A glycine sits one residue from the end of the target chain, closing a short strand in a neighborhood of helices and loops. That neighborhood, on a CHAT domain-containing protein from Gammaproteobacteria, was the setting for a series of mutants of a 72-residue minibinder. Every structure and binding outcome described here was predicted by a computer model, and none was measured.

The target sequence: MVMRGGDYSGALRQLNMNWQTLPGSLEELSALEKLFKETNPRIYKQAEATEAHLQSLNEKGLLAQHRYLVFSAHGYLSSEVPALSSIVLGQVNNPPNIDGYVTAGEWPGYDLKSDLMVLSACETGLGKNIGGEGVIGLPYALYVAGNKNTLLTLWTISDTATTKFITSFFKKLKAGMGQIEALTATKREFLRDNKFSSPLYWAAFVLYGV

The starting binder: MKFEVNEIYLLTIKLGSEDPKIYRVRVLAIKESKKFIVVYVEALLDDDGTIIEEIENVLLLWYDSIEDYEKV

Predicted complex (target, then binder):
């Protein structure tokens, strides 16, 4: 399952933070859709990428049917209050009592059976360097919900770099490579690429849990 | 489980639905209350203990992912 491009137009005022619209790049979605064509991947975009929709999928037992969950949506990693770490979904036209932030405190109420969740647009909430332990809150909550491993970004990188990394990573997984080996091989590909050799691109991706 | 910081272990690790694999790791930190360790993964090994691939990465491992361990 892939959720991408949540509508963030209303989000700017709630946490004194600017959630920019993730560019409408179809490259990542098209690449993942092509790679997993035989499994009929479920793809939710923009107005469909909401907390209310995610809750509905969970209540129907549909989230538990996915081996891989990909959120190409903003993530907030709180080192100061780990329980507030969130996946940020649609901020417009939410029902009462739904704010679009799926917090580390809320995830344990979900029923997941995934081997891996990917959070490809996470960052620390204040641009601070991560001391390591402050980012465990969201991967731990996802583990309690039934998700085994979490691949996340510690800081935001470009859409082009994200697409290339995630596509290359999932190609290796589909070829039968293990997650640890696939991550290592993908980072090594970036290191050898003149355009993406800086650690700024490949060091952002960390595999948590498992 | 009884791990010691800075010691080297052979871990049999099962990641979700993947087949178990043997890794040589150095334990960097232990969080007993949340049932995980932080490790530097040196290498992937075959069943004979031969290095298949050098990994050279830091991972957080849940205790539930560790099927067996042996101090080296």
């Amino acid at each position: 399952m892939v959720m991408r491009g949540g509508d963030y137009s209303g989000a700017l005022r709630q946490l004194n933070m600017n959630w920019q619209t993730l560019p409408g790049s179809l490259e990542e979605l098209s690449a993942l859709e092509k790679l997993f064509k035989e499994t009929n991947p479920r793809i939710y975009k923009q107005a469909e990428a909401t907390e209310a929709h995610l809750q509905s999928l969970n209540e129907k037992g549909l989230l538990a049917q996915h081996r891989y969950l990909v959120f190409s949506a903003h993530g907030y990693l709180s080192s100061e209050v780990p329980a507030l770490s969130s996946i940020v979904l649609g901020q417009v036209n939410n029902p009462p009592n739904i704010d679009g932030y799926v917090t580390a405190g809320e995830w344990p109420g979900y029923d997941l059976k995934s081997d891996l969740m990917v959070l490809s647009a996470c960052e620390t909430g204040l641009g601070k360097n991560i001391g390591g332990e402050g980012v465990i809150g969201l991967p731990y909550a996802l583990y309690v919900a039934g998700n085994k491993n979490t691949l996340l970004t510690l800081w935001t990188i470009s859409d082009t770099a994200t697409t290339k990394f995630i596509t290359s990573f999932f190609k290796k997984l589909k070829a039968g490579m293990g997650q640890i080996e696939a991550l290592t091989a993908t980072k090594r590909e970036f290191l050898r690429d003149n355009k993406f050799s800086s650690p700024l691109y490949w060091a952002a991706f960390v595999l948590y849990g498992v | 489980m009884k791990f010691e910081v800075n010691e080297i272990y052979l871990l049999t690790i099962k990641l979700g639905s993947e087949d178990p694999k043997i890794y040589r790791v150095r334990v960097l930190a232990i969080k007993e209350s949340k049932k995980f360790i932080v490790v530097y993964v040196e290498a992937l090994l075959d069943d004979d203990g031969t290095i298949i691939e050098e990994i050279e990465n830091v991972l957080l491992l849940w205790y539930d992912s560790i099927e067996d361990y042996e101090k080296v």

A script chose the substitutions, and each mutant was built on the running best and compared with it. At the outset that was the starting design, which the model could not place on the target with any confidence.

L10N/W62F scored about level with the start. It put a polar amide in place of a leucine in the binder's first strand and a smaller aromatic ring in place of a tryptophan in the fifth. The mutant had no reliable placement either, so there were no contacts to compare, and the pair was not kept.

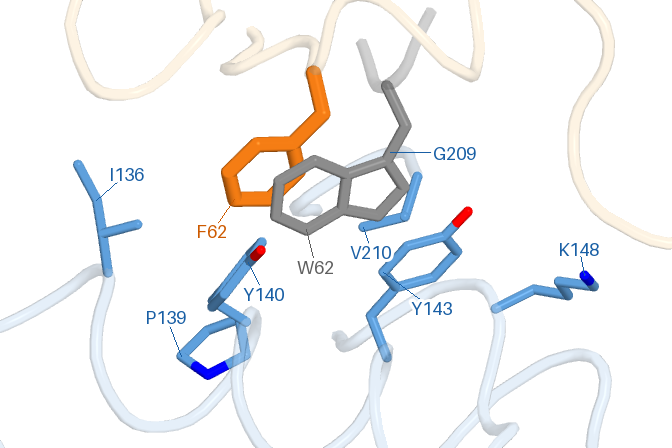
W62F is shown with the old side chain in gray, the new one in orange, and target residues including Tyr140, Gly209 and Val210 in blue. In every panel, a dashed line is a polar contact in that particular model; the discussion ignores those that don't recur across predictions.

With L15F/E53R, computed binding went down. A loop leucine of the binder became a bulkier phenylalanine, while a position in its fourth strand switched from negative to positive. The pose remained uncertain, and this mutant alone could not say which change was responsible.

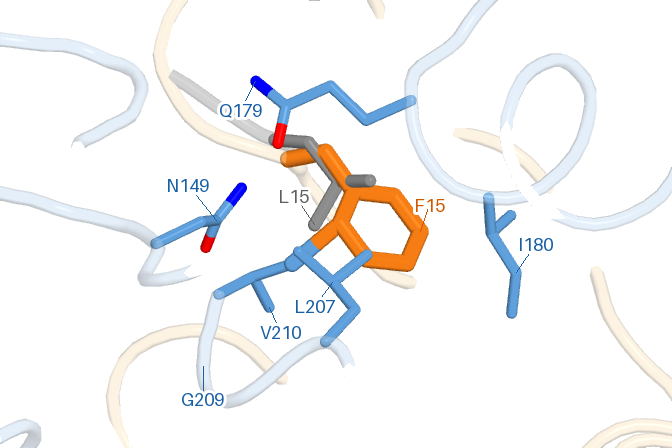
L15F is shown with target residues including Asn149, Ile180, Leu207 and Gly209.

S33R made no real difference to the prediction. Exchanging a small serine for a long, positively charged arginine in a binder loop left the complex unresolved, and the starting design stayed in place.

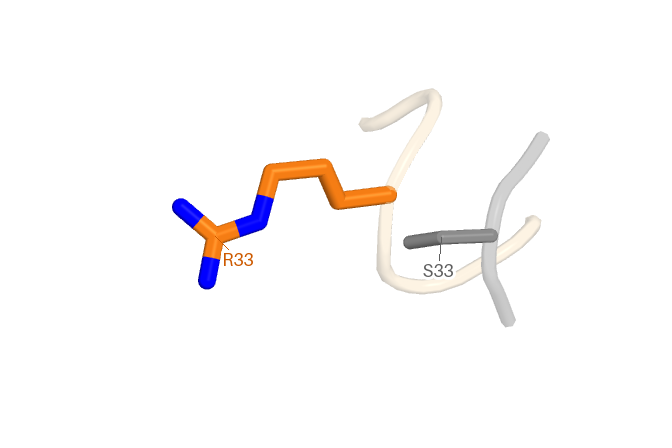
S33R is shown with no target residue near enough to be drawn.

L15F on its own scored below the running best, so the phenylalanine was unfavorable even without E53R. A rigid ring may suit this binder loop less well than a branched leucine, although there was no dependable pose against which to check that idea.

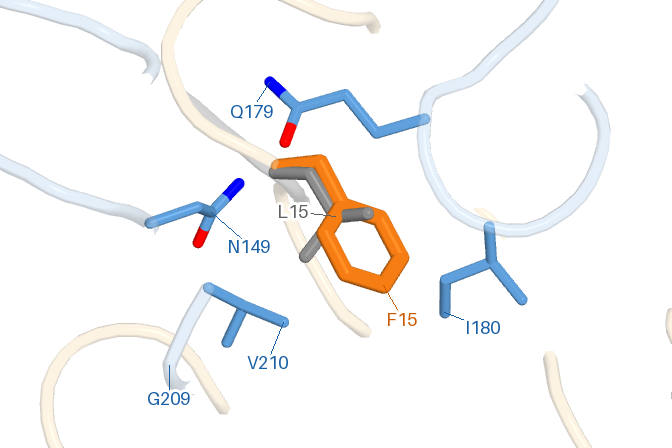
L15F is shown with the target's Asn149, Gln179, Ile180, Gly209 and Val210.

G16D, at the next position in the loop, also sent computed binding down. Glycine can adopt backbone angles that are awkward for other residues, and aspartate might have restricted the loop or added an unwelcome charge. No trustworthy contacts were available to decide.

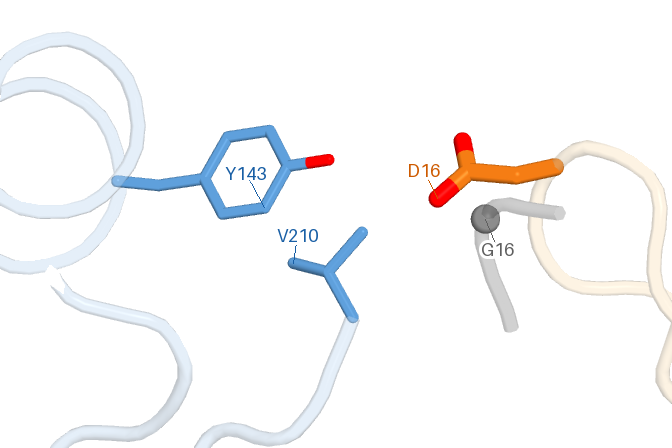
G16D is shown near the target's Tyr143 and Val210, with the old binder laid onto the new pose.

K14H/E18Q came in below the starting design. It replaced a positive and a negative loop residue of the binder with largely neutral ones. The model still could not settle on a placement, which left the decline unexplained.

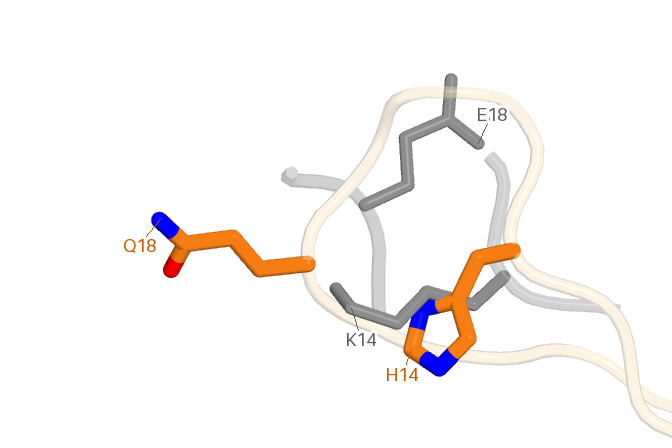
K14H and E18Q are shown with the old binder laid onto the new pose and no target residue close enough to draw.

D64E left computed binding about where it was. Glutamate kept the negative charge in this binder loop and extended its reach by one carbon, but no clear pose emerged.

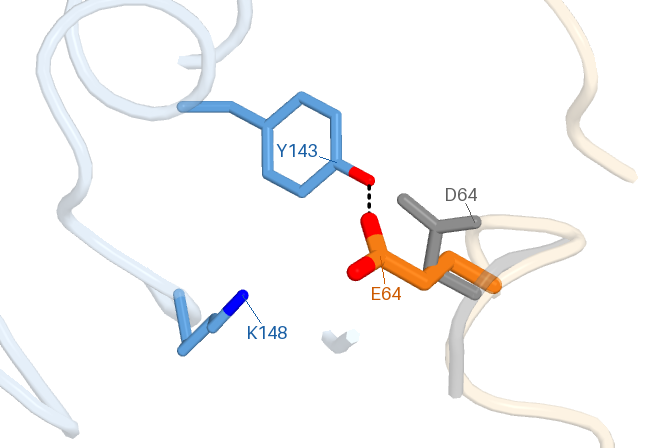
D64E is shown with the target's Tyr143 and Lys148.

L61I/S65A scored roughly even with the running best. The first substitution moved a side-chain branch closer to the backbone in the binder's fifth strand, and the second removed a hydroxyl from the following loop. How the two proteins met remained in doubt.

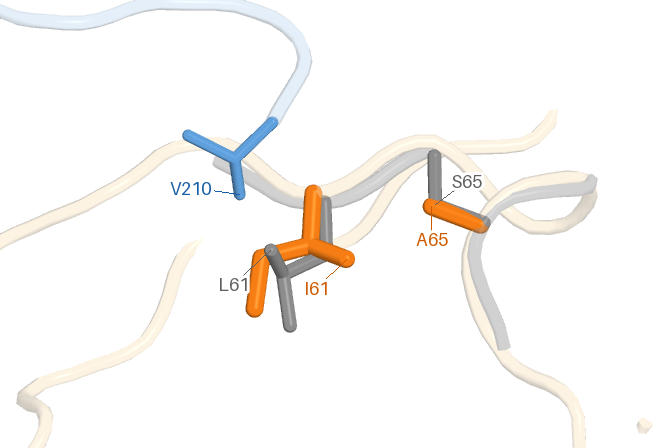
L61I and S65A are shown with the target's Val210.

After L59I, computed binding was again essentially unchanged. This swap between hydrophobic isomers in the binder's fifth strand produced no interface firm enough to interpret, and the starting design was still the running best.

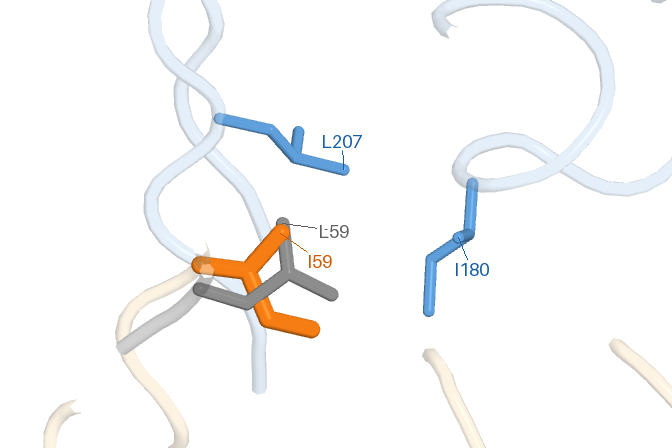
L59I is shown with the target's Ile180 and Leu207.

K31N/E54D/W62F scored far above the start, and the binder now took up a well-defined position. Its Phe62 rested against the target's Tyr140 and Val210, and its main chain at that position hydrogen-bonded to the main chain of the target's Gly209, as neighboring strands do in a sheet. A phenyl ring is a natural partner for such aromatic and aliphatic surfaces. The binder's Asp54 made a backbone hydrogen bond to the target's Arg188, while its Asn31 had no lasting contact with the target.

It is tempting to credit Phe62, but W62F had brought no gain alongside L10N. Perhaps L10N masked its benefit, or perhaps K31N or E54D was needed, and no mutant separated these possibilities. All three substitutions were carried forward.

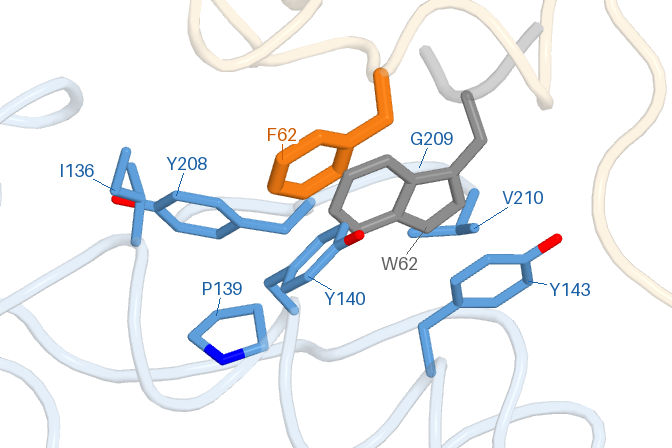
W62F is shown with target residues including Tyr140, Tyr208, Gly209 and Val210.

I30V/E53L pushed computed binding up further. Binder position 30 had no persistent target contact as either isoleucine or valine. The binder's Glu53 had formed a salt bridge with the target's Arg188, whereas Leu53 lay against the target's Glu181. Packing between the binder's Ile55 and the target's Thr184 was lost.

The design therefore improved while giving up a salt bridge. One plausible reading is that leucine could cover the carbon portion of the target's Glu181 without bringing another negative charge near it, though Val30 might also have helped from within the binder's fold. Both substitutions joined the running best.

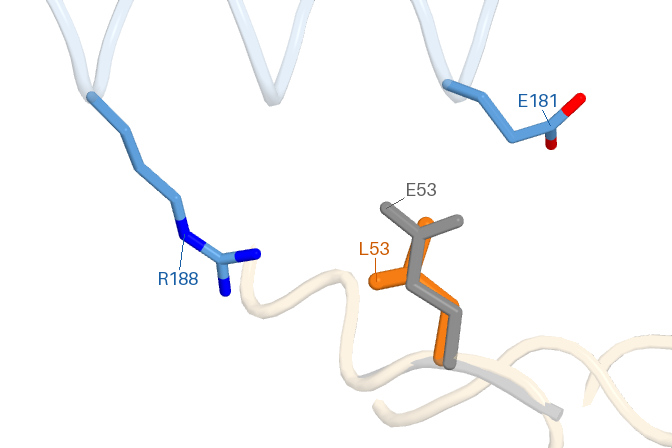
E53L is shown with the target's Glu181 and Arg188.

S17D/D54Y/S65T scored below that new running best. The binder's Ser17 had hydrogen-bonded to both Arg67 and Asp115 of the target, with a backbone hydrogen bond to Asp115 as well. Asp17 made a salt bridge to the arginine but placed its negative charge close to the target's aspartate. A hydroxyl can both donate and accept hydrogen bonds, which probably makes serine the better fit beside opposite charges.

Elsewhere in the binder, Tyr54 preserved the backbone bond to the target's Arg188, Thr65 touched the target's Gly209 in addition to Val210, and Ile55 gained a backbone hydrogen bond to the target's Thr184. S17D looked the likeliest cause of the decline, but it was not tested alone. The mutant was set aside.

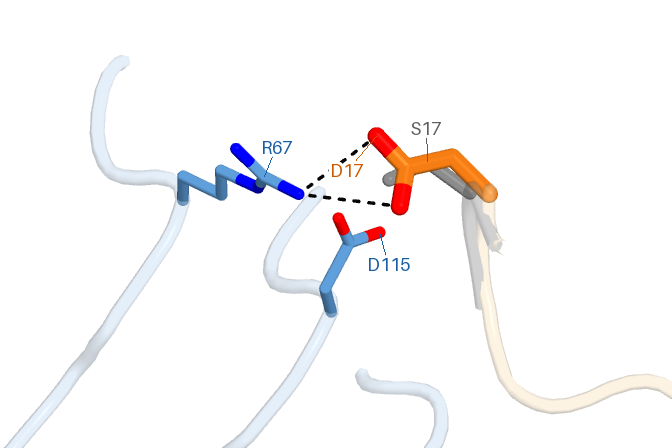
S17D is shown with the target's Arg67 and Asp115.

With A29E, computed binding went up. Ala29, in the binder's second strand, had made no consistent contact, and the longer glutamate only grazed Asn129 and Gly131 in a target loop. Meanwhile the binder's Leu59 began to pack against the target's Leu207. So faint a touch hardly explains the gain, and a small adjustment that seated the fifth strand better may have mattered more. A29E was kept.

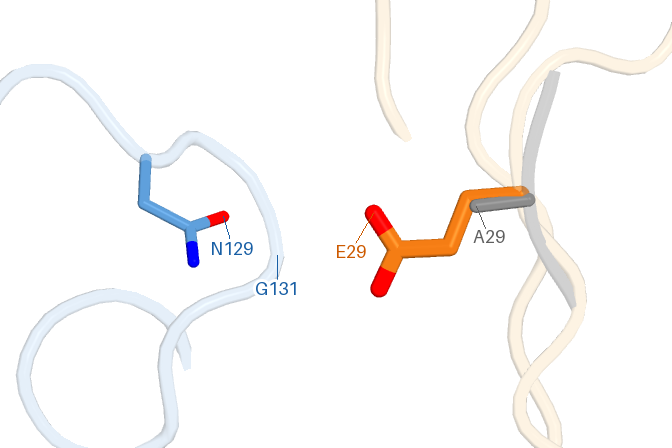
A29E is shown with the target's Asn129 and Gly131.

N57D finished about level with the running best. The binder's Asn57 had leaned on the target's Lys187 and hydrogen-bonded to it, and aspartate kept the packing while forming a salt bridge. The binder's Ile55 regained its contact with the target's Thr184, but the binder's Glu56 lost a salt bridge to the target's Arg188. These gains and losses may simply have cancelled, and asparagine was retained.

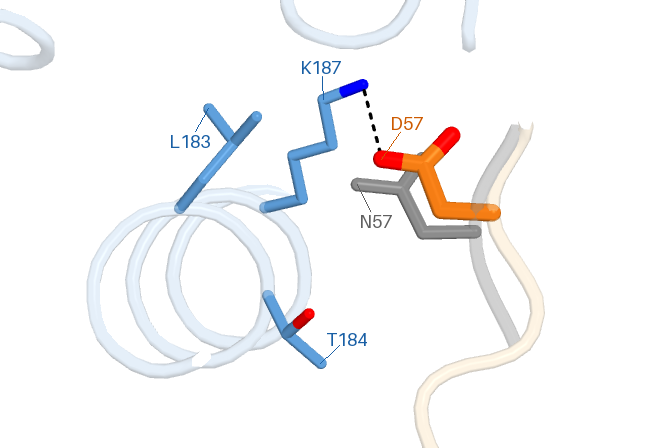
N57D is shown with the target's Leu183, Thr184 and Lys187.

Y23R drove computed binding sharply down. In the binder's second strand, Tyr23 had packed against the target's Ile180 and hydrogen-bonded to the adjacent Glu181. Arginine still reached the isoleucine and formed a salt bridge with the glutamate, which locally looked like a fair exchange.

However, the binder's Lys21 lost its own salt bridge to that glutamate, and the binder's Leu15 came away from the target's Asn149 and Gly209. The arginine may have competed with the lysine, and its flexible chain may have supported the nearby loop less well than a flat ring. Tyrosine stayed.

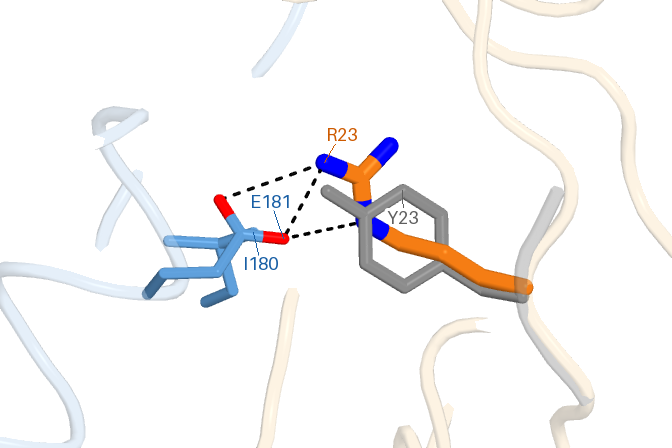
Y23R is shown with the target's Ile180 and Glu181.

F36L/L53A scored below the running best. The binder's Phe36 had covered the target's Gly131 and Ile136, but leucine reached only Ile136. The binder's Ala53 no longer met the target's Glu181, and its Leu60 lost contact with the target's Ile130. Both substitutions removed nonpolar bulk, so thinner packing is a reasonable explanation, though the cost could not be divided between them. Neither was adopted.

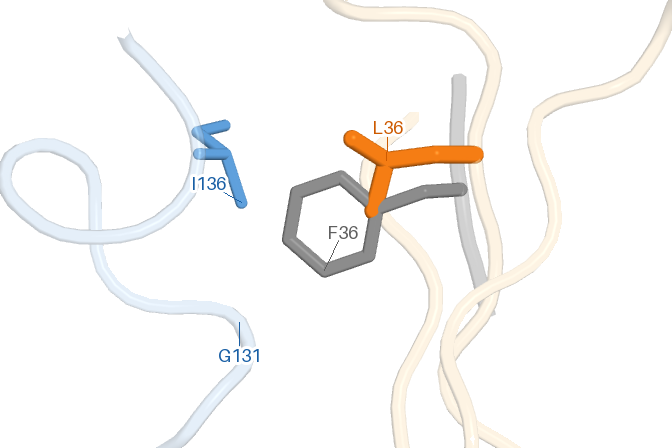
F36L is shown with the target's Gly131 and Ile136.

S65A had no appreciable effect on computed binding. The binder's Ser65 had sat against the target's Val210, and alanine touched both Val210 and Gly209. At the same time, the binder's Leu15 stopped packing against the target's Gly209, and the binder's Asp64 against the target's Tyr143. The hydroxyl seemed dispensable, but removing it brought no advantage, so serine remained.

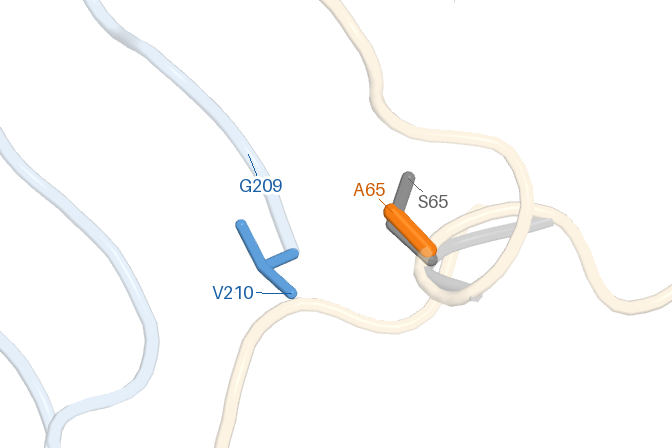
S65A is shown with the target's Gly209 and Val210.

The best design overall was therefore A29E/I30V/K31N/E53L/E54D/W62F, which scored far above the start and had a confidently predicted interface.

Its sequence: MKFEVNEIYLLTIKLGSEDPKIYRVRVLEVNESKKFIVVYVEALLDDDGTIILDIENVLLLFYDSIEDYEKV

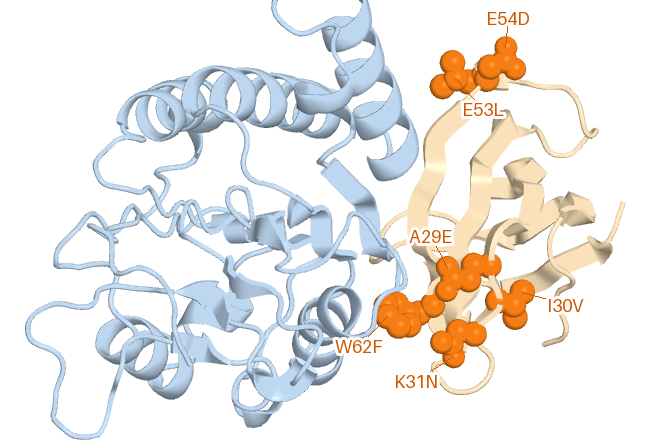
The final complex is shown with the target in pale blue, the binder in pale orange, and side chains that differ from the start as orange spheres.

The predictions favored a binder that laid a strand alongside the target's last strand. The binder's Leu60 and Phe62 supplied main-chain hydrogen bonds to the stretch from the target's Leu207 to Gly209. Hydrophobic side chains surrounded that pairing: the binder's Val58 and Leu60 met the target's Ile130, its Leu59 met Ile180 and Leu207, and its Phe62 met Tyr140 and Val210. The preferred design also had a large aromatic at binder position 36, over the target's Gly131 and Ile136, and a leucine at 53, beside the target's Glu181, although the evidence for positions 36, 53 and 62 came from combined substitutions.

Around the target's Ile180 and Glu181, the model favored tyrosine at binder position 23, offering both a ring and a hydroxyl, with the binder's Lys21 supplying the positive charge and its Leu15 packing nearby. A small, neutral hydrogen-bonding residue at binder position 17 appeared to suit the target's Arg67 and Asp115. The target's Lys187 accepted either asparagine or aspartate at binder position 57, and its Arg188 was met by the binder's Glu56 and the backbone just before it.

The predictions argued against arginine at binder position 23, against shrinking positions 36 and 53 together and, more tentatively, against an acid at 17. Phenylalanine at 15 and aspartate at 16 were also disfavored, though only tested before a clear pose existed. A new salt bridge was no guarantee of stronger computed binding here: the mutants that introduced one at binder position 17, 23 or 57 each gave up other interactions, and none scored above the running best.